# Designing a minibinder against a methyl-accepting transducer domain

A lone phenylalanine stood out among the leucines, isoleucines and valines of this long, largely helical site. The target was a methyl-accepting transducer domain-containing protein from Paenibacillus rhizovicinus, and the binder was a 72-residue miniprotein that laid two helices against it. Nothing was tested at the bench: structures and effects on binding alike came from a model.

Target sequence: MSAIYQRSATADALVVQLTSSVTQIGRVVNIVQEIASQTNLLALNSAIEAARAGEYGKGFAVVSDEVRKLSDQTKQSVDQIKAYIGERAILPPRLPTKSIRRTGLSS

Starting binder: MSERERRLKEIQKIAKRIEDGAEKRIKLIRKAKKEMKDGDDDILRMLEFEERKAERLKDASKYLNKLVEKLL

Backbone model:
């Protein structure tokens, strides 16, 4: 078996492995996005529970608002990660991929 | 220090930011549960739901960081 065949087969295996790893990262990013996009029950119910709780309602409202802010920050972070994963971020340079102009890793 | 390596490290930084935010969320919710332990059962259930959601988020972001690390 010639050294050329071994190097070519090794290069092909690395491309497959890298592509698979990028795909797996994309799947986990979609899971994170799904969790972050789930309805915030604290925010949805905070007005009703504030009316019920009286003085405790102010503390609950503060926690609800902080959780909402952290959720919004998470959504923004997911968008940033998706941008880094996009067409020019981490695909192997060995094969030119000109046709990927759209976001192929979006959920 | 390639461009790809730099982008992967940026993803790691962002994944860590998500993890830290989830941890802060968990701590806030646990404190609220402790302060409201005699409160309405519906409030406690909502806090528990949000806590579990934050725990899942923390675990997913930790796993994401490990996946990216394998590429570095």
């Amino acid at each position: 078996m010639s050294a050329i065949y071994q190097r070519s087969a090794t290069a092909d295996a690395l491309v497959v492995q890298l592509t698979s790893s990028v795909t797996q990262i994309g799947r986990v990013v979609n899971i994170v996005q799904e969790i972050a996009s789930q309805t915030n029950l604290l925010a949805l119910n905070s007005a009703i529970e504030a009316a019920r709780a009286g003085e405790y309602g102010k503390g609950f409202a503060v926690v609800s608002d902080e959780v909402r802010k952290l959720s919004d920050q998470t959504k923004q972070s997911v968008d940033q990660i998706k941008a880094y994963i996009g067409e020019r971020a981490i695909l192997p340079p060995r094969l030119p991929t000109k046709s990927i102009r759209r976001t192929g890793l979006s959920s | 220090m390639s461009e790809r390596e730099r982008r992967l490290k940026e993803i790691q930084k962002i994944a860590k930011r998500i993890e830290d935010g989830a941890e802060k969320r968990i701590k806030l919710i646990r404190k609220a549960k402790k302060e409201m332990k005699d409160g309405d059962d519906d409030i406690l259930r909502m806090l528990e739901f949000e806590e579990r959601k934050a725990e899942r988020l923390k675990d997913a972001s930790k796993y994401l960081n490990k996946l990216v690390e394998k590429l570095l």

Each mutant was made from, and compared with, the current lead, initially the starting binder. Residues belong to the binder unless marked as the target's.

## M46Q and L67Y

On helix 2, M46 touched target L41 and E49, and L67 touched target Q24, I25 and V28. Predicted binding was sharply reduced. Q46 only grazed the target, while Y67 traded target V28 for S21. Poorer nonpolar packing at either position may have been responsible.

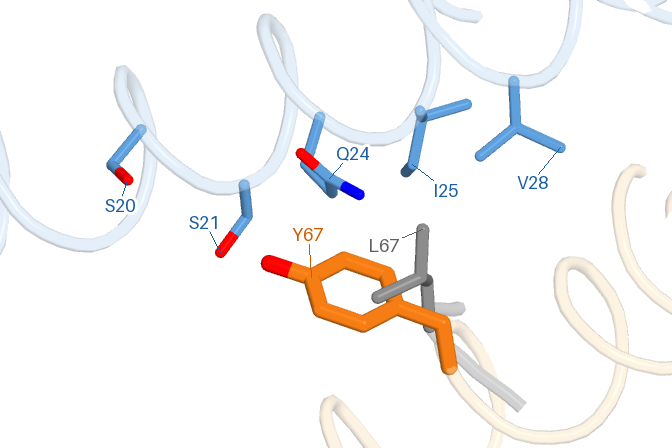
L67Y beside target Q24, I25 and V28, with the old side chain gray, the new one orange and target residues blue. Each close-up shows one of several predicted models, with close polar atoms joined by dashes; some don't hold up in repeat predictions, and the text doesn't count them.

## R52K

R52, on helix 2, had no lasting target contact. The mutation was predicted to be tolerated. Lysine had none either and kept the charge, which probably explained the indifference.

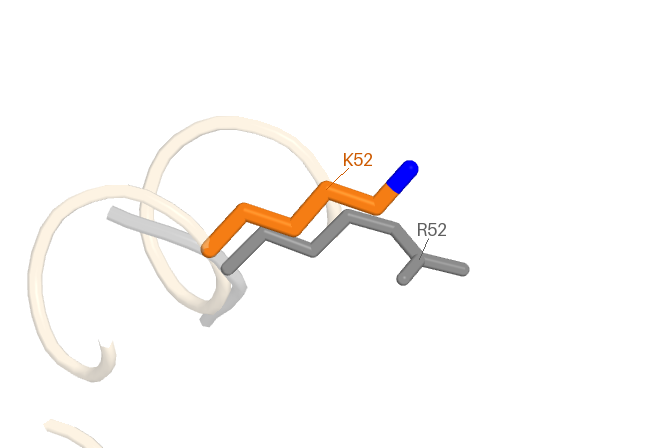
R52K, with no target residue near enough to draw.

## I14S and I43R

I14, on helix 1, lay against target S77, I81 and Y84; I43, on helix 2, met target E49 and F60. This mutant was less likely to bind, by the model. S14 hydrogen-bonded to target Q80 but left target S77 and Y84, and R43 retained only target F60. Polar gains apparently did not repay the lost packing.

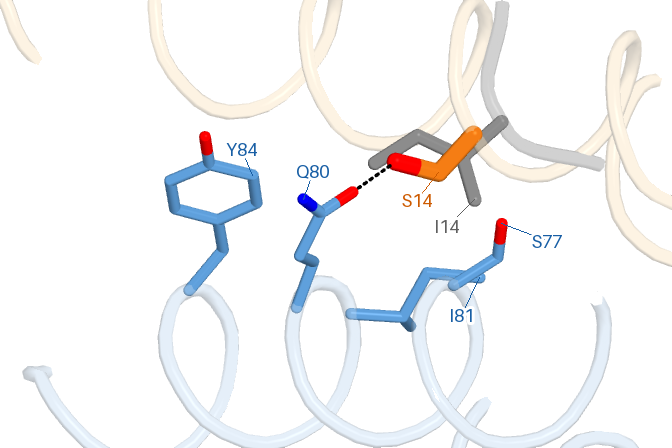
I14S with target S77, Q80, I81 and Y84.

## R4Q and L67G

R4, early in helix 1, touched target loop residue I90, while L67 covered target Q24, I25 and V28. The pair was predicted to be severely damaging. The binder could not be placed reliably, leaving no contacts to interpret. Glycine removes a side chain and destabilizes helices, a plausible but unisolated cause.

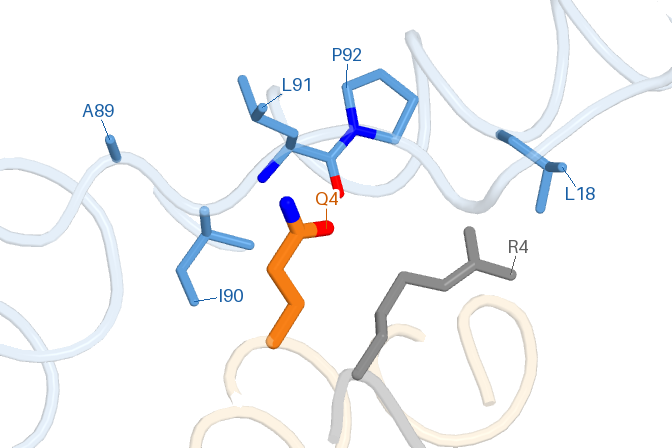
R4Q near target A89 and I90.

## G21K and V68L

G21, on helix 1, skimmed target L70, and V68, on helix 2, rested on target I25. Predicted binding was greatly reduced. Both larger side chains packed against those same partners, but contacts elsewhere vanished, including R17's hydrogen bond to target Q80. Added bulk may have displaced the binder.

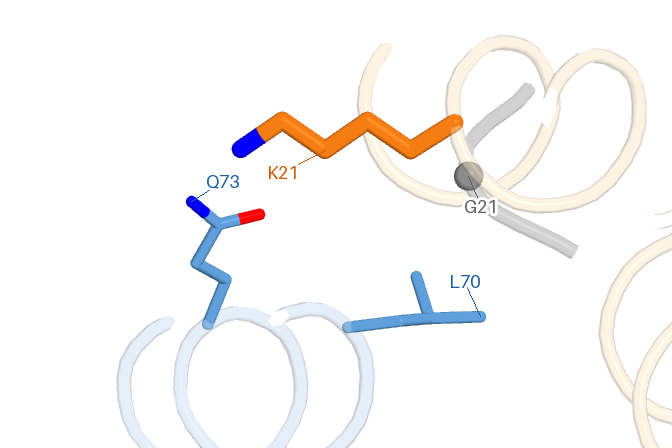
G21K with target L70 and Q73.

## L28M and K53R

L28, on helix 1, touched target E66. K53, on helix 2, lay against target I35 and Q38 and hydrogen-bonded to the target backbone at Q38 and T39. Predicted binding was improved, and this mutant became the current lead.

M28 kept its partner, while R53 bonded to target S71 and the backbone of target I35 and A36. Arginine's broad, multi-donor head may have helped by bridging target helices, although neither mutation was tried alone.

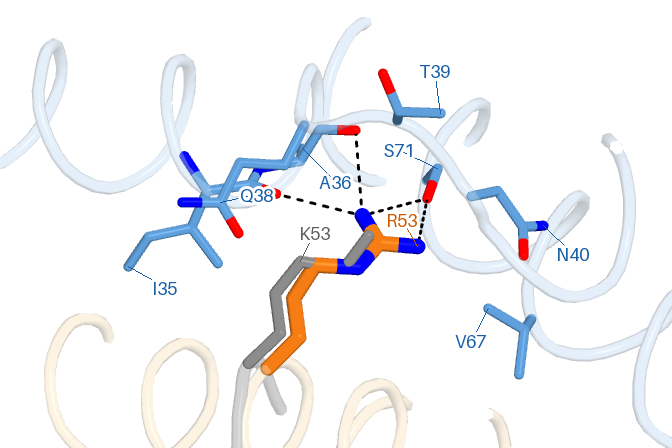
K53R among target I35, A36, Q38 and S71.

## K24E

K24, on helix 1, now formed a salt bridge with target E66. Reversing its charge left predicted binding essentially unchanged. E24 made no steady contact, suggesting that the bridge had contributed little, as is common for exposed ion pairs.

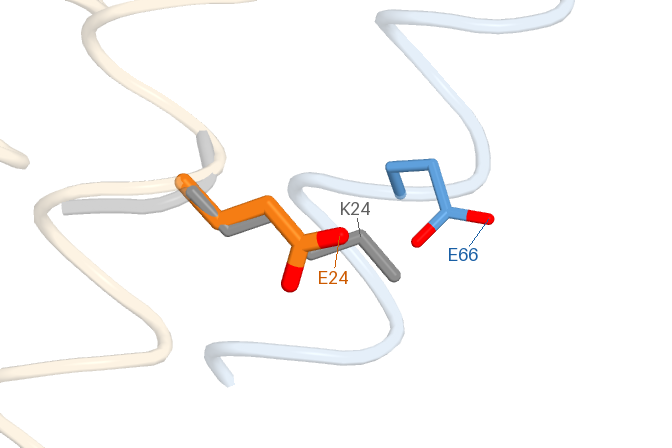
K24E with target E66.

## L67R and L71M

Near the end of helix 2, L67 contacted target Q24, I25 and V28, and L71 contacted target S21. Together the mutations were predicted to be tolerated. R67 scarcely reached the target, but M71 gained target I25 and L64 gained target V28, possibly compensating.

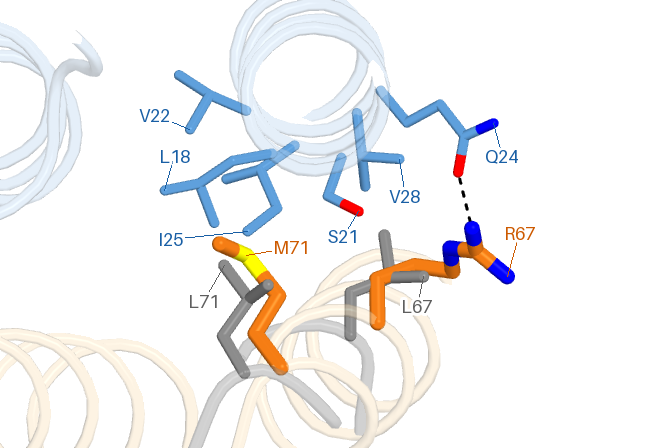
L67R and L71M along target S21, Q24, I25 and V28.

## M36L and R53K

M36, late in helix 1, touched target Y56 and F60, while R53 bonded to target I35, A36 and S71. The model rated this mutant less likely to bind. L36 kept both aromatic partners, but K53 bonded only to the backbone of target Q38, and R25 lost its salt bridge to target E66. A thinner polar network may have mattered in this lead.

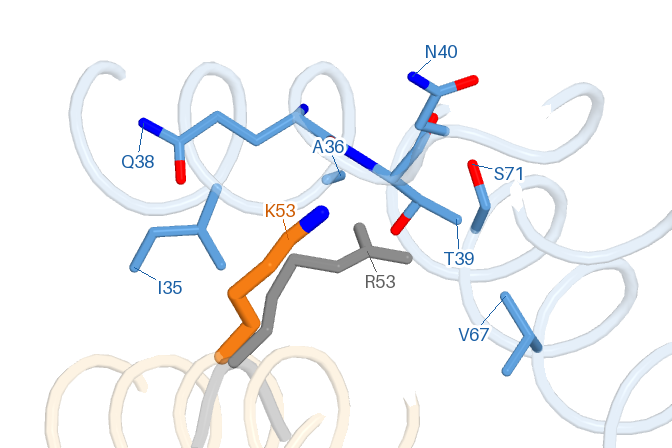
R53K among target I35, A36, Q38 and S71.

## E50M

E50, on helix 2, sat against target N40, L42 and V67 and hydrogen-bonded to the backbone of target L41. The mutation was predicted to be advantageous, and it joined L28M and K53R in the current lead.

M50 nestled among target L42, S46, F60 and V67, and neighboring M46 also reached target F60. Burying a carboxylate among nonpolar groups is costly, so a flexible, hydrophobic methionine probably suited this patch better. The gain came despite lost salt bridges from K24 and D40.

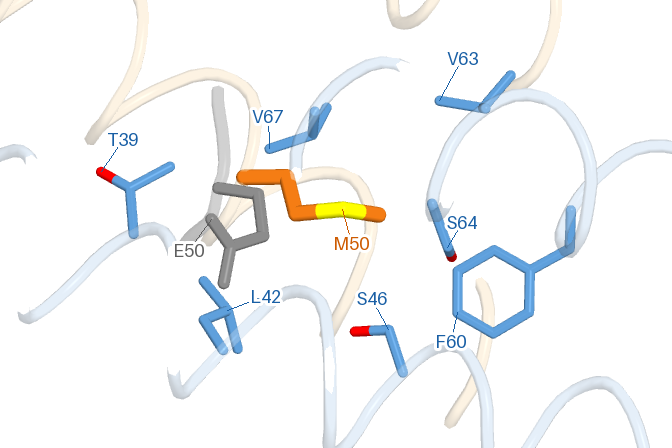
E50M among target L42, S46, F60 and V67.

## I29V

I29, on helix 1, spanned target V63 and V67. Predicted binding stayed about the same. The shorter valine reached only target V63; perhaps M50 already covered target V67 adequately.

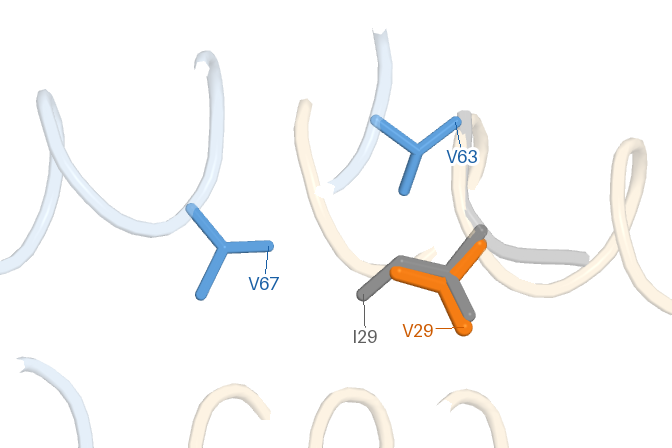
I29V with target V63 and V67.

## A32V

A32, on helix 1, just brushed target V63. The mutant was about as likely to bind, by the model. V32 settled against target G59 and V63, but M36 left target F60, so gain and loss may have cancelled.

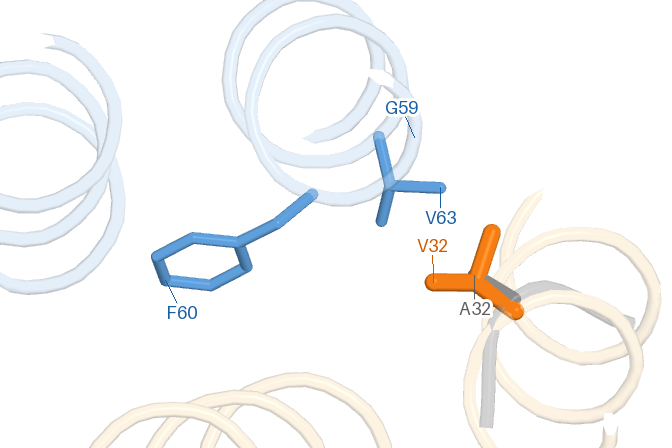
A32V with target G59, F60 and V63.

## M36L and D42T

M36 now lay on target G59 and F60, while D42, on helix 2, had no stable partner. Predicted binding was effectively unchanged. L36 lost contact and T42 picked up target E49, so methionine's packing seemed dispensable or replaceable here.

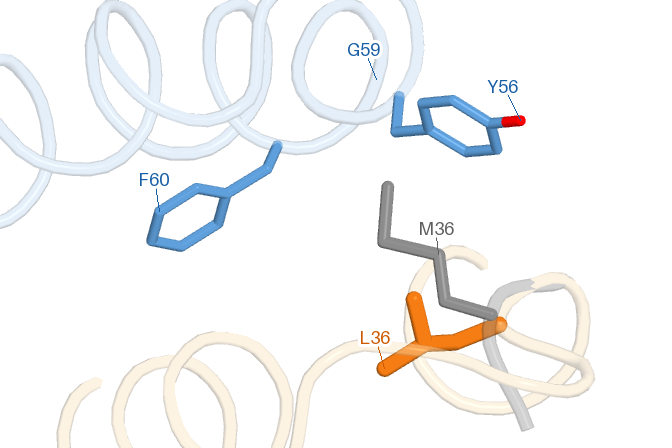
M36L near target Y56, G59 and F60.

## I43A and F49A

On helix 2, I43 touched target F60, and F49 touched target L42. Trimming both was predicted to be tolerated. Each alanine kept the same partner, implying that the extra bulk had added little.

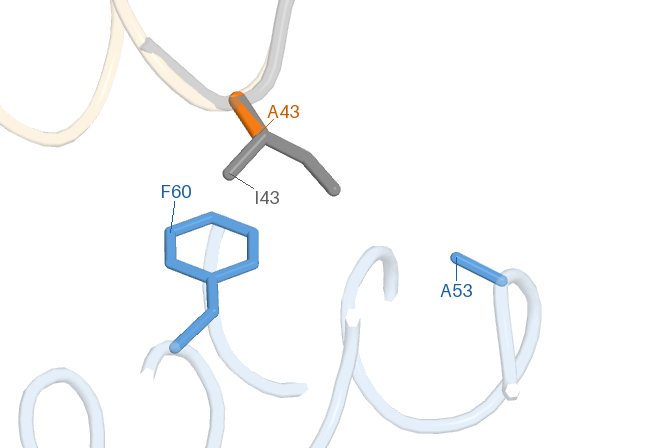
I43A with target A53 and F60.

## E10A and R53K

E10, on helix 1, leaned on target Y84; R53 now hydrogen-bonded to target Q38 and touched target T39. Predicted binding held steady. A10 and K53 preserved these contacts. Arginine no longer reached target S71 in this lead, which may be why lysine sufficed.

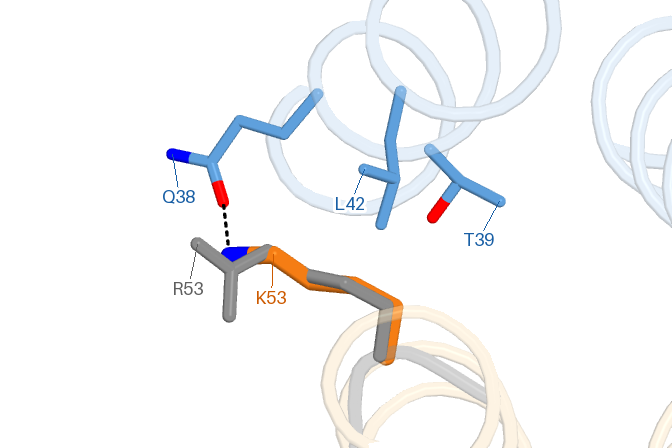
R53K with target Q38, T39 and L42.

## L57I and V68W

L57, midway along helix 2, fitted among target V32, I35, L70 and T74, and V68 touched target I25. This mutant was far less likely to bind, by the model. I57 lost target V32 and T74; W68 stayed on target I25, but L67 left target V28. Isoleucine's branching near the backbone, tryptophan's bulk, or both could have spoiled the fit.

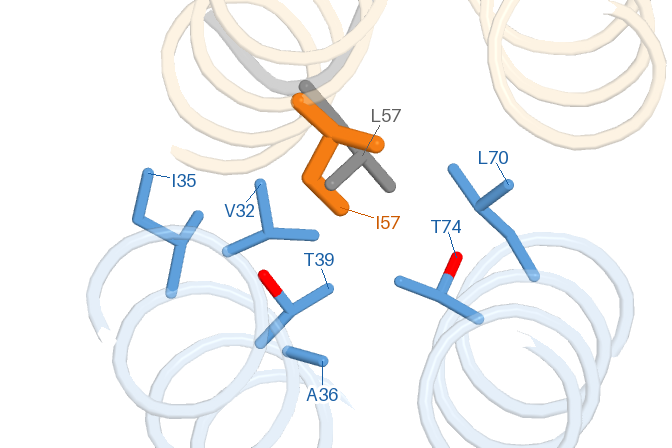
L57I among target V32, I35, L70 and T74.

## K24H and Y63M

K24 made only glancing contact with target E66, and Y63, on helix 2, covered target V28. The pair was predicted to be tolerated. H24 had no steady partner and M63 still covered target V28, which apparently needed no aromatic ring.

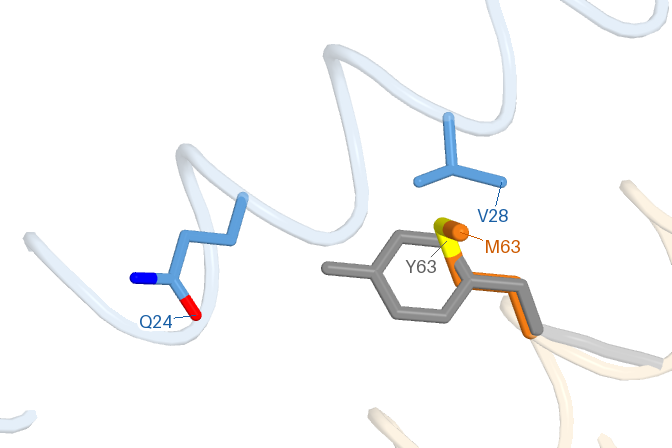
Y63M with target Q24 and V28.

## I11F and L67R

I11, on helix 1, met target I81 and Y84, while L67 met target Q24, I25 and V28. The combination was predicted to be highly damaging. F11 added target I85, but E3, R4 and L8 lost the target loop, and R67 made only a hydrogen bond to target Q24. The ring may have pushed helix 1 away, or arginine may have been costly without M71 nearby.

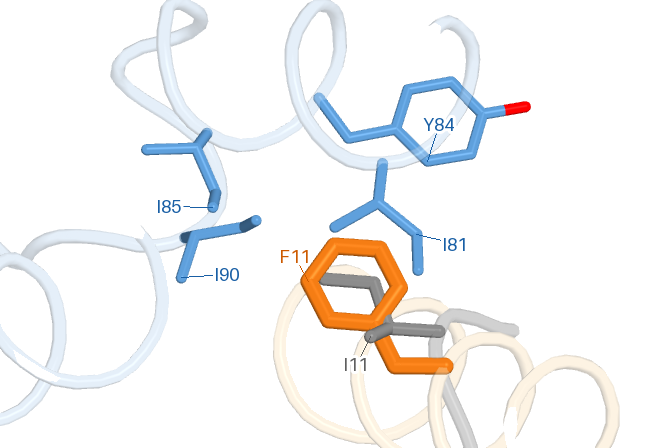
I11F with target I81, Y84, I85 and I90.

## A32V and R52K

A32 lightly touched target V63, and R52 lacked a steady partner. Predicted binding was about unchanged. V32 again met target G59 and V63 as M36 left target F60, and K52 remained free, consistent with each mutation's earlier behavior alone.

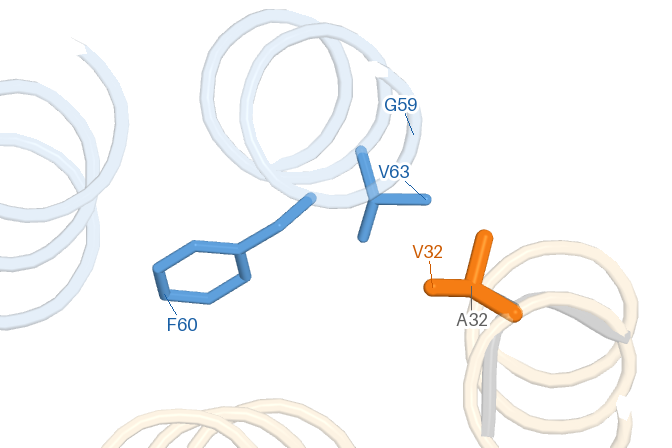
A32V beside target G59, F60 and V63.

## The design with L28M, E50M and K53R

The best design overall carried these three mutations. By the model, it was more likely to bind than the starting binder, and its interface was predicted with confidence.

Final sequence: MSERERRLKEIQKIAKRIEDGAEKRIKMIRKAKKEMKDGDDDILRMLEFMERRAERLKDASKYLNKLVEKLL

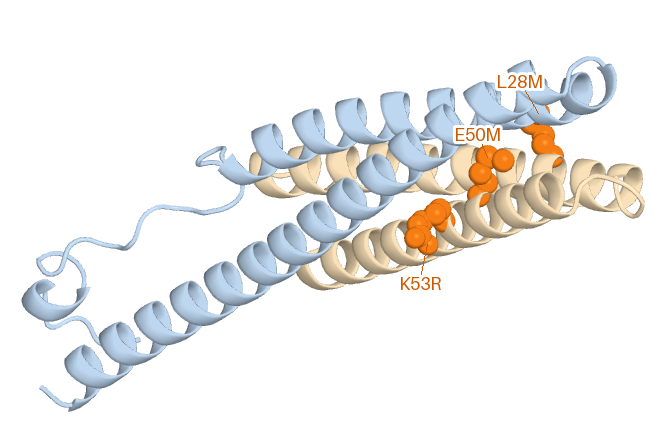
The whole complex, with the target pale blue, the binder pale orange and the side chains changed by L28M, E50M and K53R as orange spheres.

## What this target wanted from a binder

The predictions favored a long, well-fitted hydrophobic face. The clearest preference was for methionine over glutamate at position 50, facing target L42, F60 and V67. Aliphatic side chains also carried the interface elsewhere: I11 and I14 against target I81 and Y84, L57 between the target helices, and L64, L67 and V68 around target I25. R25 and R53 supplied polar contacts to target E66 and Q38, though lysine served at 53 once M50 was present.

Positions 24, 29, 32 and 52 accepted the single mutations tried, and 43 and 49 accepted alanine together. The predictions disfavored mutants that enlarged 11, 21 or 68, reshaped L57, made 14, 43 or 46 polar, or replaced L67 without compensating packing nearby. Those mutations all came in pairs, so they marked risks to avoid without establishing individual blame.